User: This nanobody covers a patch of helices and adjoining loops on thiamine monophosphate synthase from Fluviicola. Numbering runs sequentially along each chain, without an antibody scheme.

Target, possibly a single domain: MLIVISDSDFRPDEAVIVNELFQAGLDLFHIRKYGASEEALLKLVDSIDAKNYSKLVLHHDHEWGKSIGLNRFHYSEKDRKTWYEEDWKGMNSECIYSTSVHSVEEYNELANHFSYAFLSPVFDSISKSDYKAVKFDFSKRQNKETKLIGLGGIQADNVNQAIQMGFDGAALLGAIWNNPNPINEWKLCRDVISQFPLRRGIKGEEV

Starting binder: QVQLVESGGGLVQPGRSLRLSCAASGYKFRNLAMAWYRQAPGKQRELVASIFHNGITNYADSVKGRFTISRDNGKNTVYLQMNSLKPEDTAVYYCNVRHTDYWGQGTQVTVSS

This is the structural model for those sequences.
Amino acid sequence: MLIVISDSDFRPDEAVIVNELFQAGLDLFHIRKYGASEEALLKLVDSIDAKNYSKLVLHHDHEWGKSIGLNRFHYSEKDRKTWYEEDWKGMNSECIYSTSVHSVEEYNELANHFSYAFLSPVFDSISKSDYKAVKFDFSKRQNKETKLIGLGGIQADNVNQAIQMGFDGAALLGAIWNNPNPINEWKLCRDVISQFPLRRGIKGEEV
Amino acid sequence: QVQLVESGGGLVQPGRSLRLSCAASGYKFRNLAMAWYRQAPGKQRELVASIFHNGITNYADSVKGRFTISRDNGKNTVYLQMNSLKPEDTAVYYCNVRHTDYWGQGTQVTVSS
């Protein structure tokens, strides 16, 4: 599984890039635009080829997203805990859910409602030394129900390492949106992943 | 917030046609993704057809080529044209704002053999 997460801001050509990524075999596109209006979000969705609407994952405004026909929703660690406290109110068997975790222990404790979870950060970028990758102990992995997707600092020259650590896939963010050639970067990641004897499927093909 | 009222169900002979209507009120209909579901006695509710706000449609394999979903945003109404009806199409048909808890009360369609 190879996922792309949107930039927090709307970008020129964003939909063009996303459509080209889907043509190249992108599995899922995560829309993370906190504070965006419904009008701006709908404009983005309308600009994506409709055959790929089932591959769009909305990080927020979940009830609105359902009402326009989206069926994939991501819950942050904080939102997941609130959702648990609400006894999973509004959970729909036709929808597919994902979440974020920050430790293997948290991943192991996930309720069996999530198709996959992001575990972050896998790699750091050079900074003031305060943003370092977390060393994850995959020998303690016990969850067999939820796919585990690496997030944080992943790009073509290190995605091999992420898969070798034991991730079922990877999510890209800065490697795409801070790159003058995002389609080429994505294809390099795809080609590296294809060298591993792992099967990566999209759960949204259920229903 | 949204109220859905189905109509157009009834008893028909195999091979005939029916047109179901779903009138929506209390919300901005033109942005909604709408769906028809059906539930036969003793079976789980299943998706029949759906239509996005921009007119893109999807159909269950069992109804492709026979059923047509459409919408009239001026009348806040979604339709299901059901042609070449078969006894297997006998069910209660429900209108729904796709993936939400907004459901109509249902309309019975009976195809007598």

How do they meet?

Reply: The target's helices present L42, D46, A50, Y53, K66, S67 and I68, and its loops add G69, L70, N71, N92, E94 and C95. The binder's CDR1 and CDR2 lie mainly against the helices, CDR3 reaches into the loops, and framework Y37 hydrogen-bonds to target E94. Every structure and binding outcome here comes from computation rather than experiment. Each mutant is built on and compared with the template, the best design so far.

User: What does A33F+V97I do to the binder?

Reply: A33 in CDR1 rests against target I68 and shares a backbone hydrogen bond with S67, which V97 in CDR3 also touches. The pair is strongly disfavored by the calculation. No reliable binding arrangement emerges. Both side chains grow, so crowding at either site is plausible.

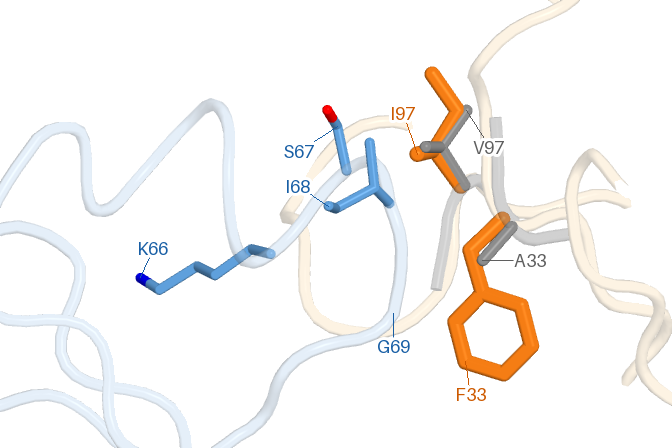
A33F+V97I beside target S67 and I68, with old side chains gray, new ones orange and target residues blue. Each close-up shows one of several predicted models, with close polar atoms joined by dashes; some don't hold up in repeat predictions, and the text doesn't count them.

User: And A33I+F52K?

Reply: This changes the alanine beside target I68 and CDR2's F52, which lies against target Y53 and G69. It is predicted to diminish binding sharply. The binder's placement becomes uncertain, perhaps from bulk at 33 or from trading a ring for a flexible, charged chain.

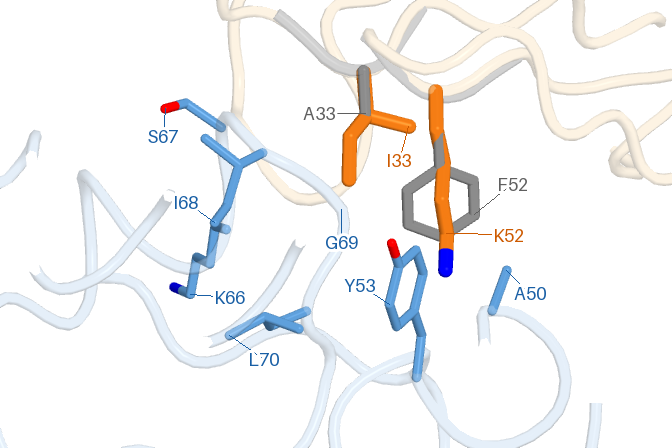
A33I+F52K overlaid on the template's pose, near target Y53, I68 and G69.

User: What about N31T+A33S?

Reply: In CDR1, N31 contacts target L42, while A33 meets S67 and I68. The mutant underperforms badly in silico and has no dependable pose. Serine's hydroxyl may suit the greasy I68 poorly, though that edit is not isolated.

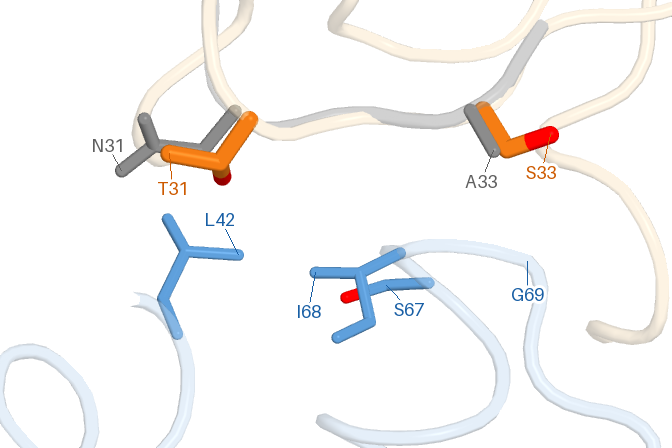
N31T+A33S with target L42, S67 and I68.

User: How does N31T+F52Y fare?

Reply: It replaces the asparagine on target L42 and the phenylalanine on Y53 and G69. The calculation favors it, and it becomes the template. T31 only grazes target L42, S67 and I68, while Y52 keeps the ring's contacts. Tyrosine preserves a flat packing face and adds a polar tip, but either edit could supply the gain.

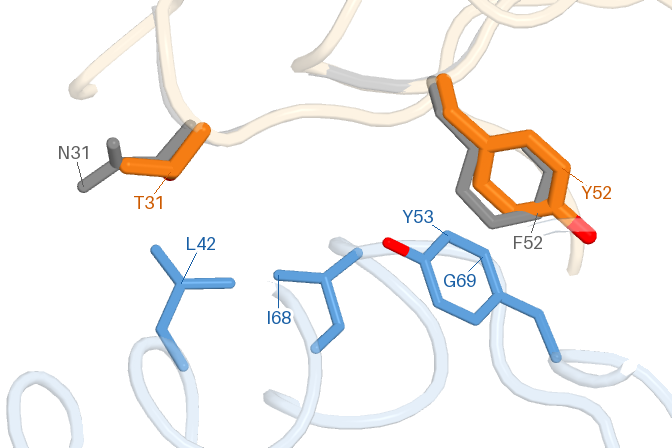
N31T+F52Y with target L42, Y53 and G69.

User: What happens with V97N?

Reply: V97 sits against target S67. The edit is predicted to be severely damaging, and the complex cannot be modelled with confidence. Asparagine is close to valine in size, so this site probably needs valine's nonpolar character or branched shape.

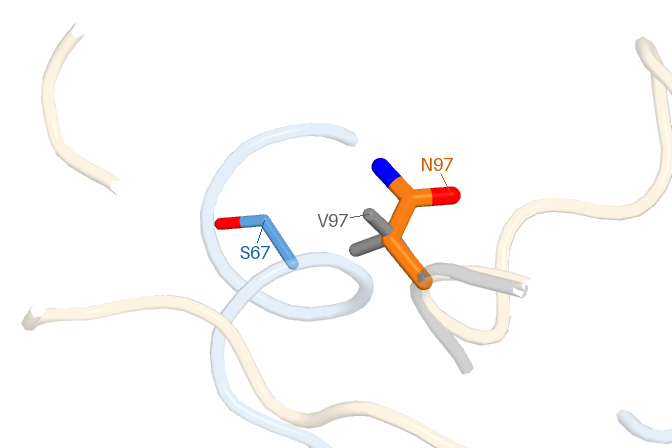
V97N next to target S67.

User: And L32Y+N54A?

Reply: L32 in CDR1 just brushes target S67, and N54 in CDR2 hydrogen-bonds to target Y53. This mutant is heavily disfavored by the calculation, with no trustworthy pose. Alanine cannot make that side-chain bond, and tyrosine might also distort CDR1.

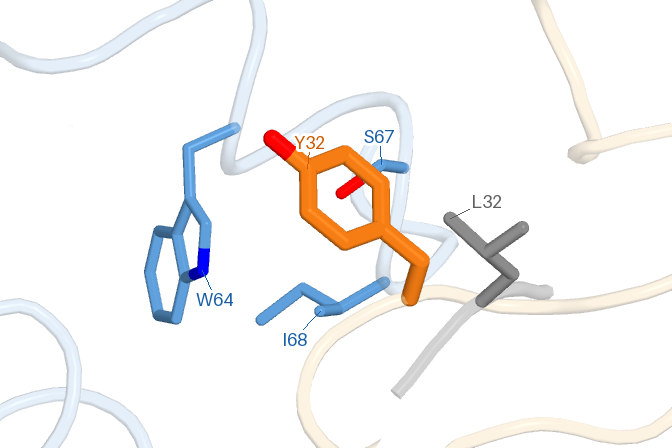
L32Y near target W64, S67 and I68.

User: What does R98L do?

Reply: R98 in CDR3 lightly touches target K66 and S67. The edit is predicted to diminish binding. Leucine skims K66 and G69, and such marginal contacts do not explain the drop.

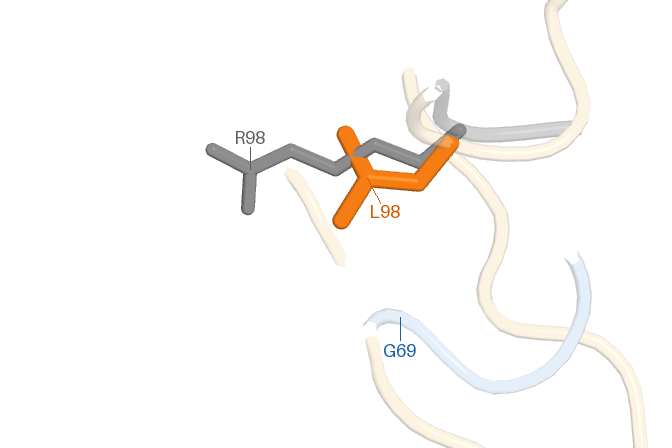
R98L beside target G69.

User: How about N54S?

Reply: This changes only the hydrogen-bond partner of target Y53. It underperforms by a wide margin in silico, leaving the docking unresolved. Serine is polar but shorter, so the amide's reach and geometry probably matter.

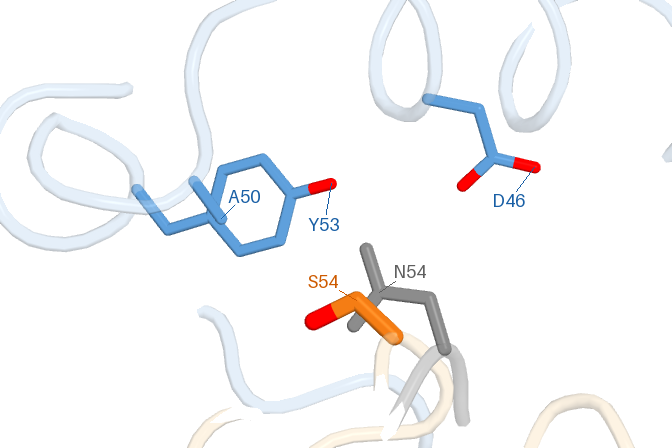
N54S with target D46, A50 and Y53.

User: And T31S?

Reply: T31 makes glancing contact with target L42, S67 and I68. The calculation disfavors the edit. Serine keeps those light contacts, and binder R98 gains a salt bridge to target E94, evidently without compensating. Threonine's extra methyl may help shape CDR1, but the contacts leave the cause open.

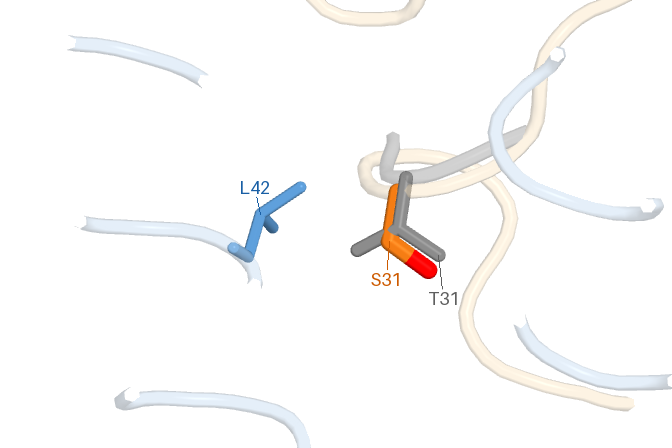
T31S near target L42.

User: What comes of A33N+R98K?

Reply: A33 sits at target S67 and I68, with R98 at the fringe of K66 and S67. Together the edits are predicted to be highly damaging, and no convincing pose remains. Lysine retains the charge, so suspicion leans toward asparagine crowding the backbone hydrogen bond, without proof.

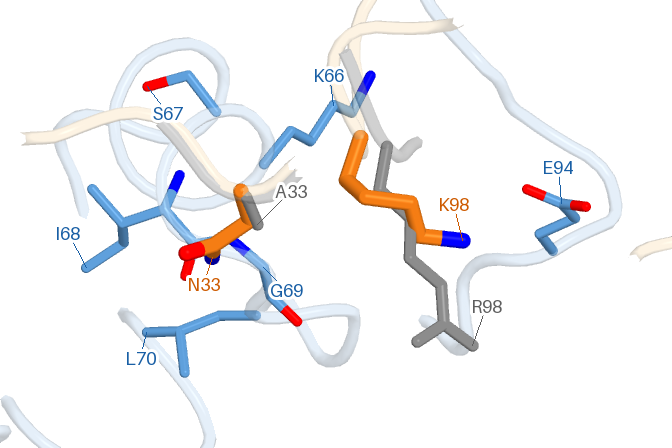
A33N+R98K superimposed on the template's pose, with target K66, S67, I68 and E94.

User: What about R98W?

Reply: The arginine has only that loose hold on target K66 and S67. This mutant outperforms the template in silico and replaces it. Tryptophan brushes K66, G69 and E94. Its broad ring may steady CDR3 as leucine cannot; removing the charge is an insufficient explanation, since R98L does that too.

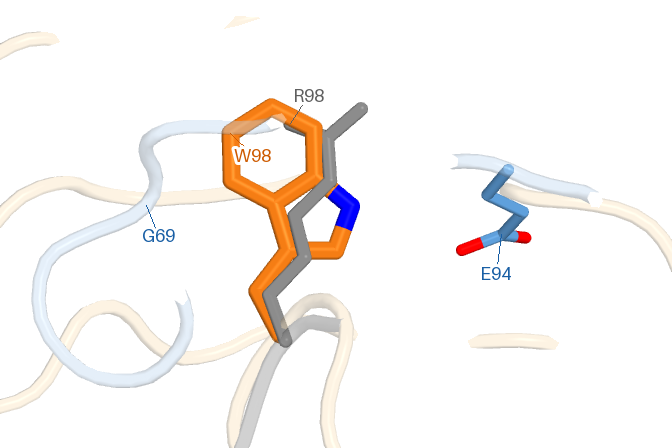
R98W with target G69 and E94.

User: And V97S+W98L?

Reply: V97 presses on target S67, while W98 skims K66, G69 and E94. Predicted binding is greatly diminished. S97 hardly reaches S67, and L98 grazes only K66 and G69. Binder H53 also loses its packing against target D46, as does binder T100 against S67, suggesting that these CDR3 residues help seat the wider interface.

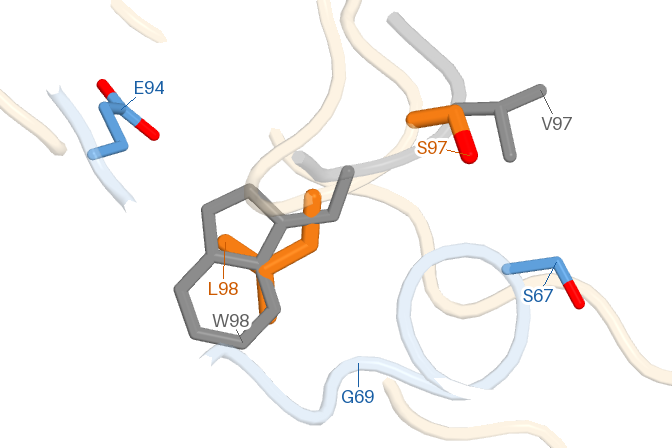
V97S+W98L with target S67, G69 and E94.

User: What does Y52N do?

Reply: Y52 lays its ring against target Y53 and G69. The edit is strongly disfavored by the calculation, and the binder finds no well-defined position. A small amide probably cannot cover the surface that either phenylalanine or tyrosine does.

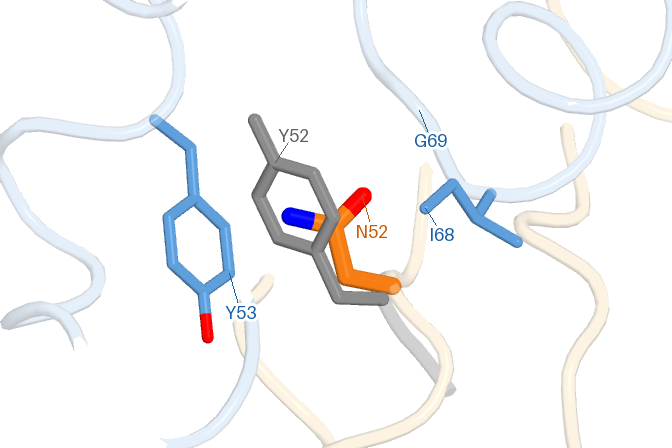
Y52N near target Y53, I68 and G69.

User: How does G55D+H99F fare?

Reply: G55 in CDR2 has no consistent target contact. In this template, CDR3's H99 rests on target G69 and N71, hydrogen-bonds to E94 and makes a backbone hydrogen bond with N92. The pair is predicted to boost binding greatly and is carried forward. F99 keeps the N92 bond and, despite losing the E94 bond, nestles among K66, G69, L70, N71, E94 and C95. D55 still has no steady partner. Broader nonpolar packing by the phenyl ring is a plausible reason, though an indirect contribution from D55 cannot be excluded.

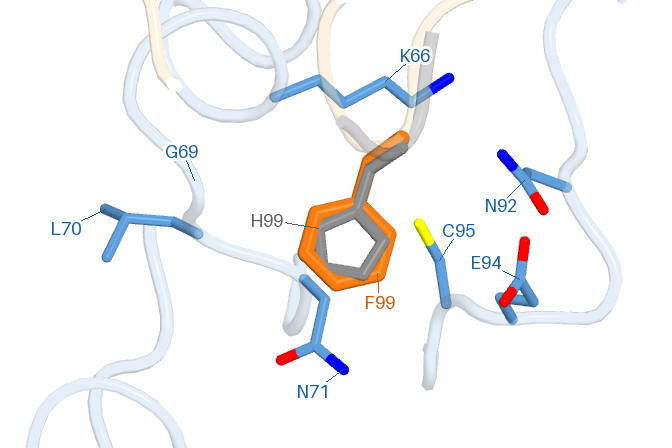
H99F among target K66, G69, L70, N71, N92, E94 and C95.

User: And Y52S+V97S?

Reply: These replace the ring on target Y53 and G69 and the valine on S67. The mutant underperforms severely in silico and yields no reliable complex. Both edits remove packing surface, so both may contribute.

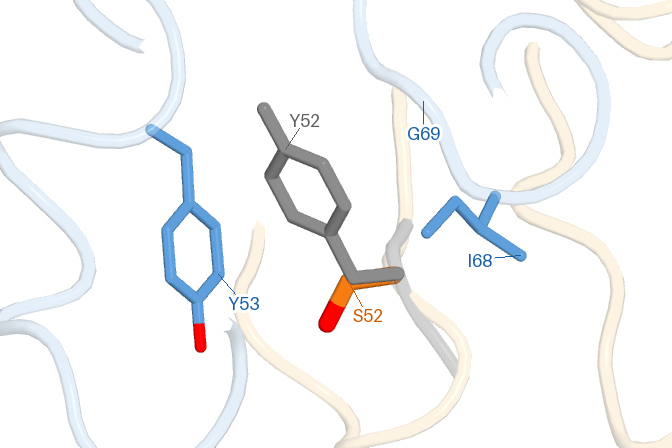
Y52S placed on the template's pose, beside target Y53, I68 and G69.

User: What about Y52R+F99I?

Reply: Y52 covers target Y53 and G69, and F99 fills the site around L70, N71 and C95. The combination is predicted to be very damaging. Its pose is too uncertain to read, but neither flexible arginine nor branched isoleucine offers an aromatic ring, which may be the problem.

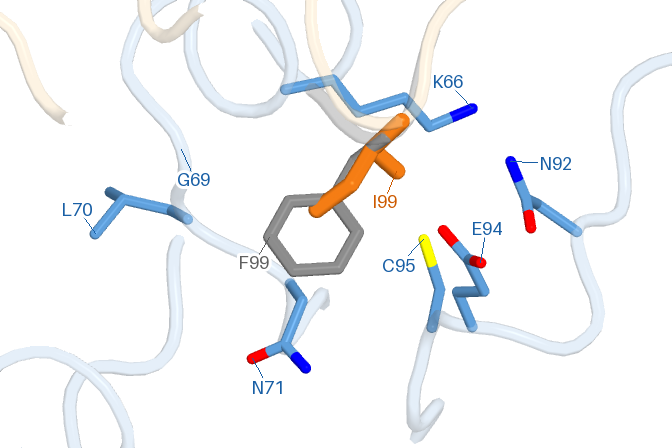
F99I with target K66, L70, N71 and C95.

User: And Y52F+F99H?

Reply: This restores the starting residues at the sites facing target Y53 and the loops around N71. The calculation strongly disfavors it. F52 contacts target Y53, I68 and G69, while H99 keeps the N92 backbone bond but lacks phenylalanine's packing with L70 and E94. That points toward position 99, although losing the tyrosine hydroxyl may also count.

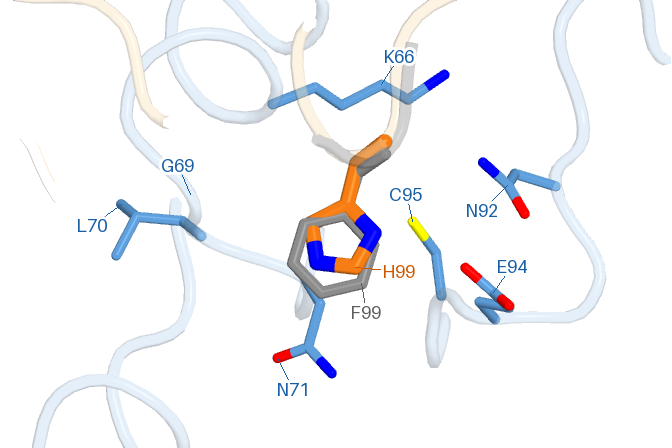
F99H with target L70, N71, N92 and E94.

User: Which design is best overall?

Reply: The template carrying N31T+F52Y+G55D+R98W+H99F, which far outperforms the start in silico and has a confidently predicted interface.

Its sequence: QVQLVESGGGLVQPGRSLRLSCAASGYKFRTLAMAWYRQAPGKQRELVASIYHNDITNYADSVKGRFTISRDNGKNTVYLQMNSLKPEDTAVYYCNVWFTDYWGQGTQVTVSS

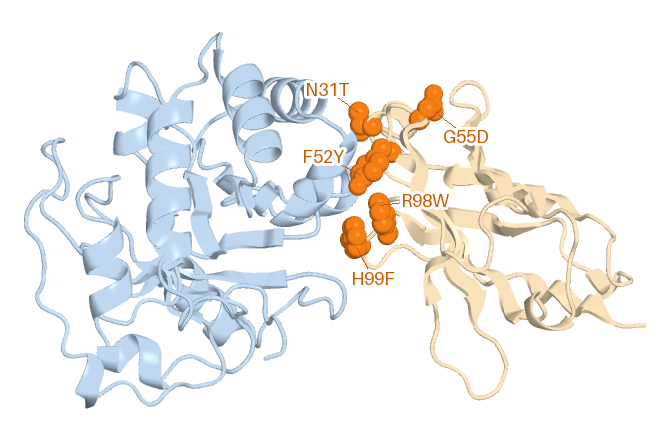
The final complex, with the target pale blue, the binder pale orange and side chains that differ from the start as orange spheres.

User: What does this target want from a binder?

Reply: The predictions favor aromatic rings at two binder positions: 52, against target Y53 and G69, and 99, where phenylalanine packs broadly into the loops. They also favor a compact, nonpolar valine at 97 against target S67 and an asparagine at 54 that reaches target Y53. Further modelled hydrogen bonds join binder H53 to target D46, binder Y37 to target E94, and the backbones of binder A33 and target S67. Binder I56 adds packing on target A50, and binder T100 on K66 and S67. At the binder's rim, threonine is preferred to serine at 31, and tryptophan to arginine or leucine at 98.

The calculations argue against small polar residues at 52 or 97 and against shortening 54. Enlarging A33 also looks risky, although every such edit comes paired with another.